User: The target is a DUF2624 domain-containing protein from the Terrabacteria group, possibly just one domain of it, and the binder is an antibody Fv.

Target sequence: MNIYLISEYVNRLKKSDITYYAEKQGISLDKEEIELIYNYIKKDYKTIIYGNPKDILNEIKFKVKPLTYNKIENLYIKFKDKIDMFTQNIREG

Starting design: VH: QVQLKESGPGLVAPSQSLSITCTVSGFSLTRYDVNWIRQPPGKGLEWLGMIHVIFGEFYNSALKSRLSITKDNSKSQVFLKMNSLQTDDTARYYCARGLQETPDDDGLAYWGQGTLVTVSA VL: DIQMTQTTSSLSASLGDRVTISCRASHDIEKELNWYQQKPDGTLKLLIYYTSNLQSGVPSRFSGSGSGTDYSLTISNLEQEDVATYFCQQSYKYPTTFGGGTKLEIK

Predicted starting complex, target first:
């Protein structure tokens, strides 16, 4: 996966895309949860996709209710599985 | 220049499956989402779904159980499959691409000419 | 799902007139509203996106406005080429949905 393609697409990403993807995974997000997730993606997508998001997830854990953190963690895991499929060629190269 | 063109079967019998191909040029399917829309004769427009670059297939929930959207990036083709056709699935079927330059410009700027599919016994 | 209503299904006007087409959403769509022109041959063209942004190549006599649930498309100085059906579309939530259309005719 080319980092310029991901960066370009993240710049165009909509909140409704995140909401619909979460619903497809059985996770209902409220407006504040959508805003939080959207802002982290826009700021930290390089760490989320290519790095180690432990510090990001720990920061979120202190900011939100436990139920909200569980939603975000589950979404990250499902998203990470999908992104790992996209990045396989980069790792193998 | 951005272009999209639908190719479909024309006439299909009830209970059978519909397959339509959208062939695109002037942009890459690795960078832009493609939407499917239909219009029954004399009626309005209905969004069927899309194939999202990152998140995969998004479907209209009313039709979700019958729809499959796939793509082949190397052939610049997007495929719509719809199962269990009924006569009220008769429509002109369009593929379309959004502007997608910013989050606020999600209007469908580029349309194919559409292909008429008639479901009749 | 968000329902989009265009209460006027057909509208007649004279060349040079100012015409306004209305569109109402069942829920607040936060200005995520687009307008399309469909010519009699079935071809579709984006006119306006995000309520009021004019798409490239669209004449400046077209304009859009609105907020919340109420939106409108205005055509000033109506021309013969504007004979078409006009659709609004919300892109605030999936499934994205369209109004029923307003057919514009010249007297």
């Amino acid at each position: 996966m080319n980092i310029y393609l991901i960066s370009e697409y993240v710049n165009r990403l909509k909140k409704s895309d995140i909401t619909y993807y979460a619903e497809k995974q059985g996770i209902s997000l409220d407006k504040e949860e959508i805003e939080l997730i959207y802002n982290y993606i826009k700021k930290d997508y390089k760490t989320i996709i290519y790095g180690n998001p432990k510090d990001i997830l720990n920061e979120i854990k202190f900011k939100v209710k436990p139920l909200t953190y569980n939603k975000i963690e589950n979404l990250y895991i499902k998203f990470k599985d999908k992104i790992d499929m996209f990045t396989q060629n980069i790792r193998e190269g | 220049q951005v272009q999209l063109k639908e190719s479909g079967p024309g006439l299909v019998a009830p209970s059978q499956s519909l397959s339509i191909t959208c062939t695109v040029s002037g942009f890459s399917l690795t960078r832009y989402d493609v939407n499917w829309i239909r219009q029954p004769p004399g009626k309005g427009l209905e969004w069927l779904g899309m194939i999202h670059v990152i998140f995969g297939e998004f479907y209209n929930s009313a039709l979700k159980s019958r729809l499959s959207i796939t793509k082949d990036n190397s052939k610049s083709q997007v495929f719509l499959k719809m199962n269990s056709l009924q006569t009220d699935d008769t429509a002109r079927y369009y593929c379309a691409r959004g502007l997608q330059e910013t989050p606020d410009d999600d209007g469908l700027a580029y349309w194919g000419q559409g292909t008429l599919v008639t479901v009749s016994a | 799902d968000i329902q989009m209503t265009q209460t006027t299904s057909s509208l007649s006007a004279s060349l040079g007139d100012r015409v306004t087409i209305s569109c109402r959403a069942s829920h607040d769509i936060e200005k995520e509203l687009n307008w399309y022109q469909q010519k009699p041959d079935g071809t579709l063209k984006l006119l306006i996106y995000y309520t009021s942004n004019l798409q490239s190549g669209v004449p400046s006599r077209f304009s859009g406005s609105g907020s919340g649930t109420d939106y409108s498309l205005t055509i000033s100085n109506l021309e013969q080429e504007d004979v078409a059906t006009y659709f609004c579309q919300q892109s605030y939530k999936y499934p994205t949905t369209f109004g029923g259309g307003t057919k514009l005719e010249i007297k």

What is the site like?

Expert: It is mostly helical, mixing nonpolar and aromatic residues (L5, Y9, L13, Y20, Y21, F79, F86) with charged ones (E8, R12, K14, D17, K24). Target residues have no prefix, while H: and L: mark the antibody's heavy and light chains, each numbered sequentially. All structures here are models, and every outcome is a prediction computed from them, not a measurement.

User: The first trial is H:I54V/L:Y92F/L:Y94E. How does it fare?

Expert: It scores far below the starting design. Originally, H:I54 in CDR-H2 rests against Y9 and F79. In CDR-L3, L:Y92 grazes S16, while L:Y94 lies against S16, D17 and Y20 and hydrogen-bonds to D17. The variant has no reliable pose. Glutamate near acidic D17 may be repelled, but no substitution can be singled out.

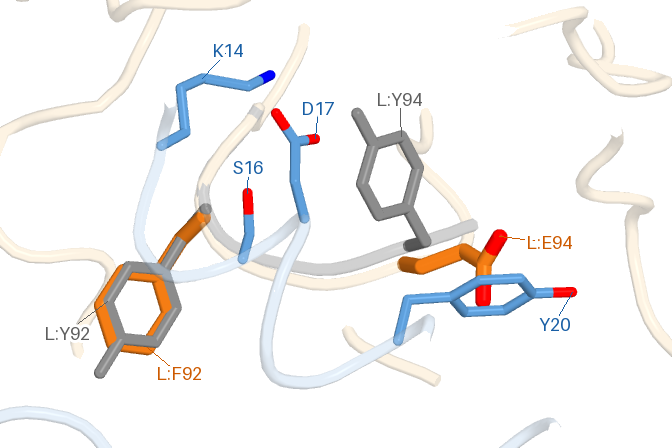
L:Y94E/L:Y92F laid onto the earlier pose near S16, D17 and Y20, with old side chains gray, new ones orange and target residues blue. Only one of the repeated predictions is pictured each time, with dashes for its possible hydrogen bonds; the text counts only contacts that most of the models share.

User: What about H:I54L/H:G56K?

Expert: Predicted affinity decreases sharply from the start, and the model cannot place the antibody with confidence. Leucine keeps the size of H:I54 but changes its branching beside Y9 and F79. H:G56 skims K24 and K82, so lysine there could bring like charges together, as well as restricting the loop's backbone.

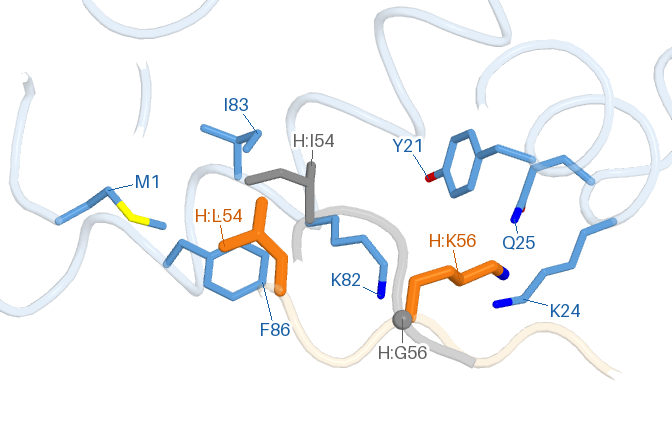
H:I54L/H:G56K laid onto the earlier pose near K24, K82 and F86.

User: And H:D106N, in CDR-H3?

Expert: This is predicted to bind better and becomes the best design so far. Aspartate forms a salt bridge with K14, whereas asparagine, similar in shape but neutral, only rests against it. Losing a salt bridge does not explain a gain, though it suggests this one is dispensable.

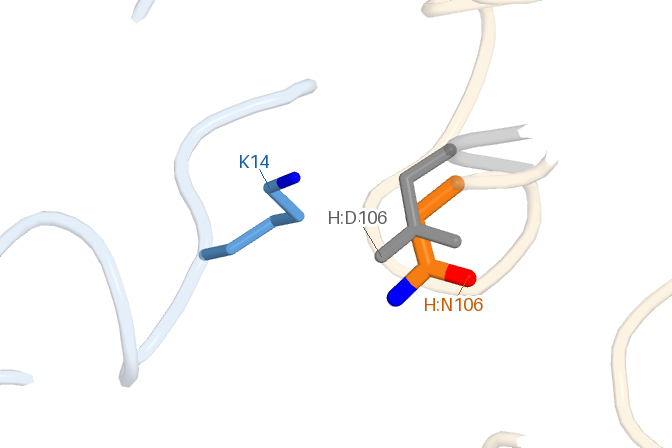
H:D106N beside target K14.

User: What does H:V53D/H:I54N do?

Expert: It scores far below the best design so far. Both original side chains lie against the ring of Y9, and the variant has no dependable pose. Burying polar groups there probably costs water interactions that the target cannot replace.

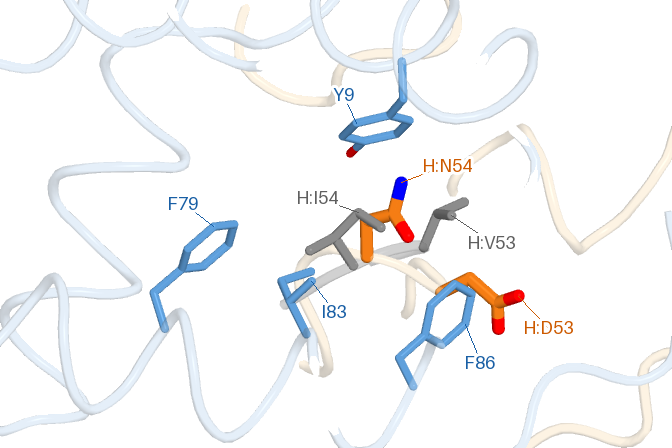
H:V53D/H:I54N laid onto the earlier pose near Y9, F79 and F86.

User: How does H:E101Q/L:K93D compare?

Expert: Predicted affinity increases, so both substitutions carry forward alongside H:D106N. H:101 only brushes N11 and R12 before and after, while L:93 goes from no lasting contact to grazing S16. Elsewhere, H:P103 gains contact with L13, and L:S91 gains a backbone hydrogen bond to K14. The benefit may come from neighbors settling in, and neither substitution earns the credit alone.

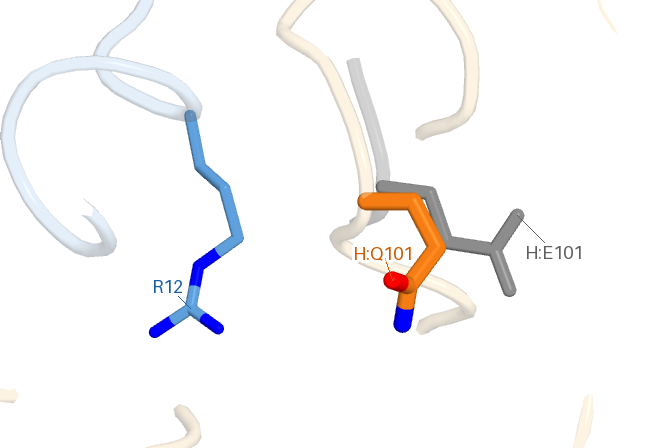
H:E101Q beside target R12.

User: What happens with H:R31H/H:F55V?

Expert: The pair is predicted to bind far worse than the best design so far, with no trustworthy pose. H:R31 in CDR-H1 touches L5, forms a salt bridge with E8 and makes a backbone hydrogen bond to R12. H:F55 nestles among L13, D17, Y21 and F79, with a backbone hydrogen bond to K24. Histidine is shorter and mostly neutral, and valine fills less space, so either could be responsible.

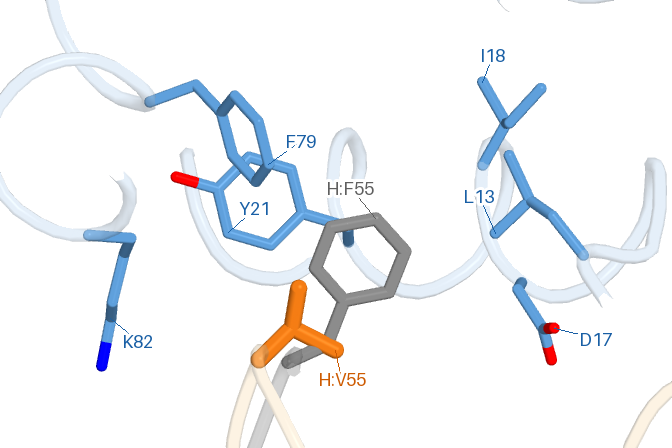
H:F55V among target L13, D17, Y21 and F79.

User: And H:T102N?

Expert: It scores about level with the best design so far and is not kept. Both small polar side chains just skim R12, consistent with a peripheral position. H:V53 and H:I54 gain contact with F86 while H:P103 loses L13, with no net benefit.

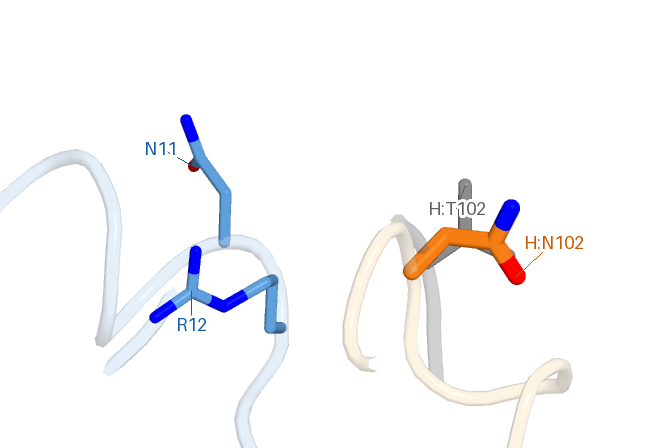
H:T102N near target N11 and R12.

User: What is the result for H:R31K/H:Y32W/H:P103R?

Expert: Predicted affinity decreases. H:K31 keeps the L5 contact and the backbone bond to R12, but loses the E8 salt bridge despite its positive charge. H:W32 presses against R12, which tyrosine only grazes. H:R103 gives up proline's contacts with R12 and L13 and merely brushes N11 and Y38, and H:Q100 loses its backbone bond to R12. These losses seem to outweigh what the larger ring adds.

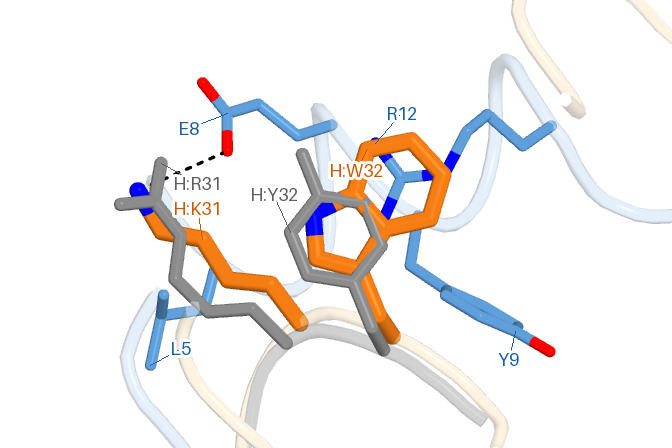
H:R31K/H:Y32W near target L5, E8 and R12.

User: How about H:H52I/H:F55M?

Expert: It scores far below the best design so far, and its placement is uncertain. Isoleucine cannot make the hydrogen bond from H:H52 to D17. Methionine is nonpolar but flexible, and may fit among L13, Y21 and F79 less well than a flat ring. The two effects cannot be separated.

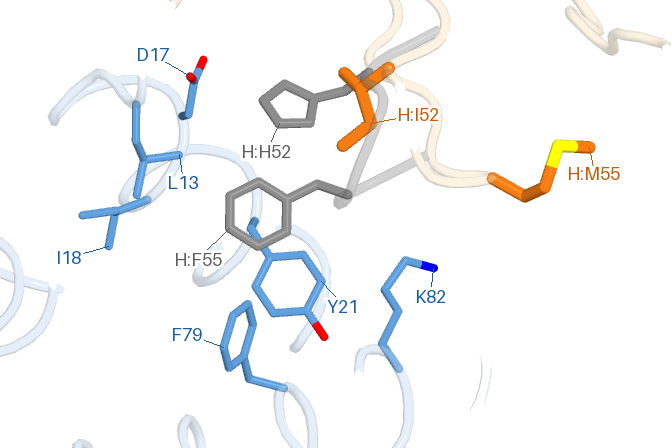
H:H52I/H:F55M laid onto the earlier pose near L13, D17, Y21 and F79.

User: What comes of H:Q101G/H:N106D?

Expert: Predicted affinity is essentially unchanged, so neither is adopted. Glycine still grazes R12 but no longer N11, aspartate restores the K14 salt bridge, and H:P103 loses L13. Either these changes matter little or they offset each other.

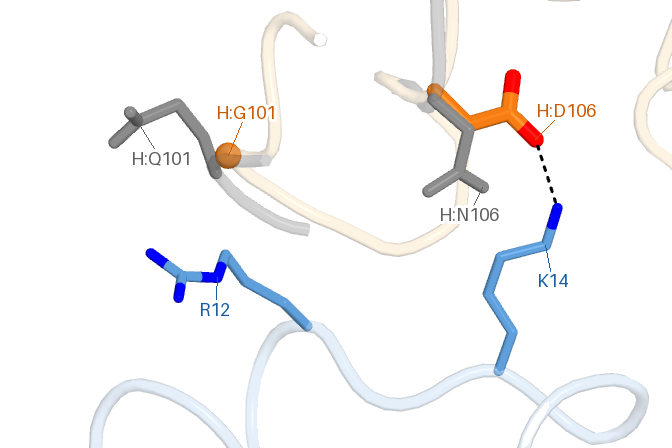
H:Q101G/H:N106D near target R12 and K14.

User: And H:Y32E/H:F55Q/L:D93T?

Expert: This is predicted to bind far worse than the best design so far, and no convincing pose emerges. H:Y32 and L:D93 only skim R12 and S16, respectively, so the likelier cause is polar glutamine in the largely nonpolar space that H:F55 fills. That remains an inference, since H:F55 never changes alone in these variants.

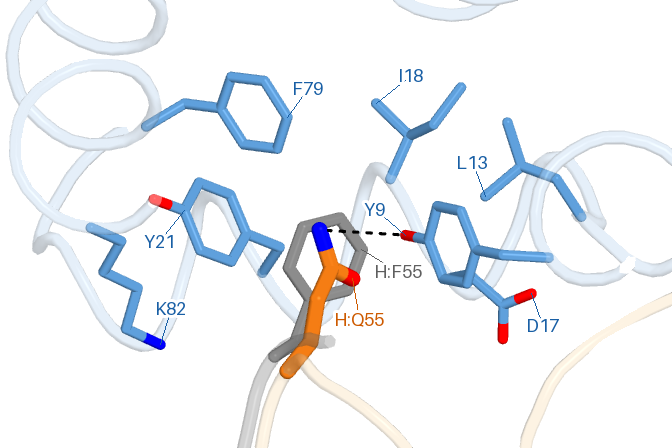
H:F55Q among target Y9, L13, Y21 and F79.

User: What does H:T30I/H:N106D/L:K31G give?

Expert: It scores above the best design so far and takes its place. H:T30 in CDR-H1 just brushes M1, whereas H:I30 makes a backbone hydrogen bond to Y9. Isoleucine's side chain cannot hydrogen-bond, so it may help by shifting the loop. H:D106 regains the K14 salt bridge, and H:P103 loses L13. L:31 in CDR-L1 has no lasting target contact as lysine or glycine. No substitution is isolated, and restoring H:D106 brings no net gain in its earlier pairing.

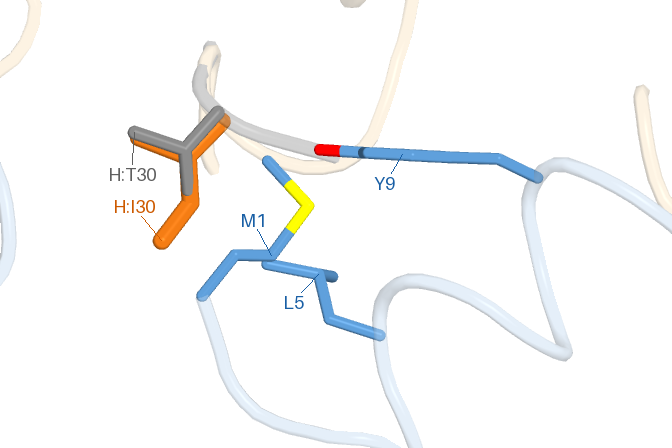
H:T30I near target M1, L5 and Y9.

User: What about H:F58L?

Expert: Predicted affinity decreases steeply. Phenylalanine in CDR-H2 covers both D17 and Y20, but leucine reaches only Y20. The backbone hydrogen bond to Y20 also moves from H:Y59 to H:E57, suggesting that the loop slips. This substitution stands alone, so nonpolar character is apparently not enough here, and the ring's breadth probably matters.

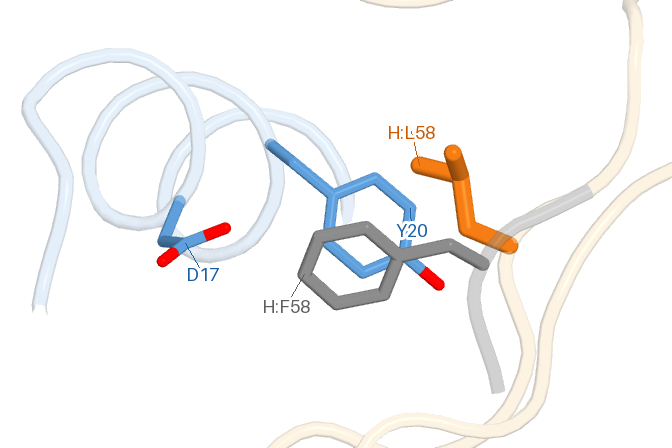
H:F58L beside target D17 and Y20.

User: How does H:Q101R/H:T102S do?

Expert: It scores about the same as the best design so far, which stays. In that design H:Q101 makes a backbone hydrogen bond to N11, while arginine only grazes N11 and R12. H:102 skims those same residues as threonine or serine. This stretch of CDR-H3 appears tolerant.

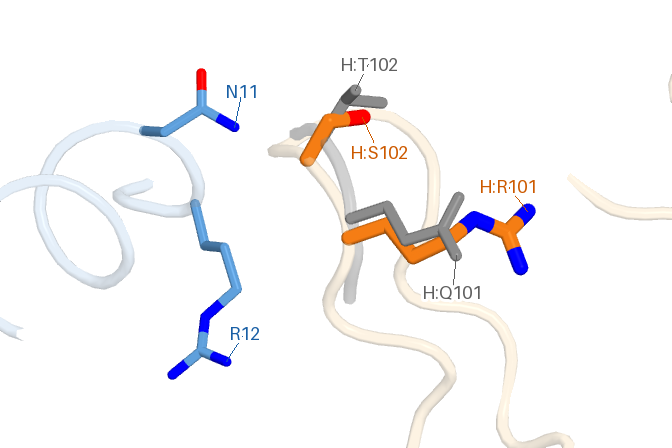
H:Q101R/H:T102S near target N11 and R12.

User: And H:Q101R/H:T102S/H:P103E?

Expert: Predicted affinity holds steady, and the variant is not kept. H:R101 retains the backbone bond to N11, and H:S102 remains peripheral. H:E103 keeps proline's R12 contact and adds a backbone-to-backbone hydrogen bond with N11, a hydrogen bond to Y38 and a salt bridge with K42. Meanwhile, L:E30 loses its salt bridge with target K31. Comparison with the previous trial shows no clear benefit from H:P103E, perhaps because that loss and the cost of shedding water cancel the new bonds.

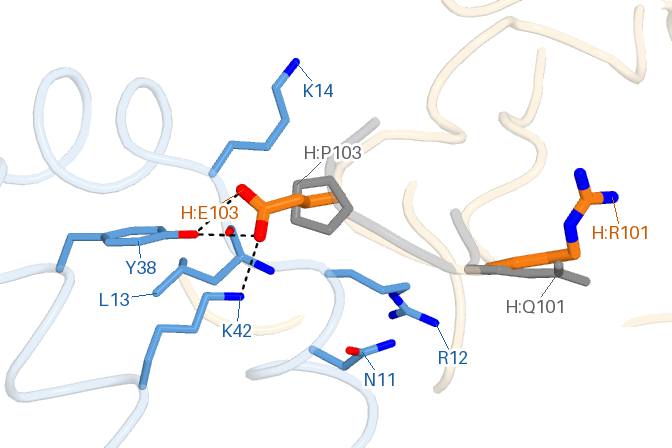
H:P103E/H:Q101R near target N11, R12, Y38 and K42.

User: Which design is best overall?

Expert: The one from trial 12, which differs from the start by H:T30I/H:E101Q/L:K31G/L:K93D, with H:106 back to aspartate. It is predicted to bind far better than the starting design, and its modeled interface is moderately confident.

Final design: VH: QVQLKESGPGLVAPSQSLSITCTVSGFSLIRYDVNWIRQPPGKGLEWLGMIHVIFGEFYNSALKSRLSITKDNSKSQVFLKMNSLQTDDTARYYCARGLQQTPDDDGLAYWGQGTLVTVSA VL: DIQMTQTTSSLSASLGDRVTISCRASHDIEGELNWYQQKPDGTLKLLIYYTSNLQSGVPSRFSGSGSGTDYSLTISNLEQEDVATYFCQQSYDYPTTFGGGTKLEIK

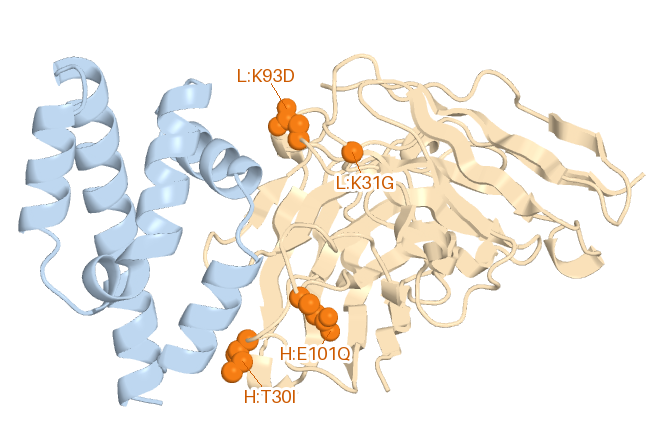
The whole final complex, with the target pale blue, the binder pale orange and side chains that differ from the start as orange spheres.

User: So what does this target want from a binder?

Expert: The predictions favor a nonpolar, aromatic CDR-H2: H:V53 and H:I54 against Y9, H:F55 among L13, Y21 and F79, and H:F58 across D17 and Y20. The evidence is clearest for H:F58, since the others change only in combinations. Around that core, they favor keeping arginine at H:31 to reach E8, and tyrosine at L:94 to cover Y20 and hydrogen-bond to D17.

The predicted gains come at the edges, in variants carrying H:I30, H:Q101, L:G31 and L:D93, whose individual contributions are unresolved. H:101 and H:102 appear permissive, and H:106 accepts aspartate or asparagine beside K14.

The predictions argue against shrinking the CDR-H2 rings, putting polar groups against Y9 and F79, or placing like charges near D17, K24 and K82. Extra salt bridges at the rim do not reliably raise predicted affinity.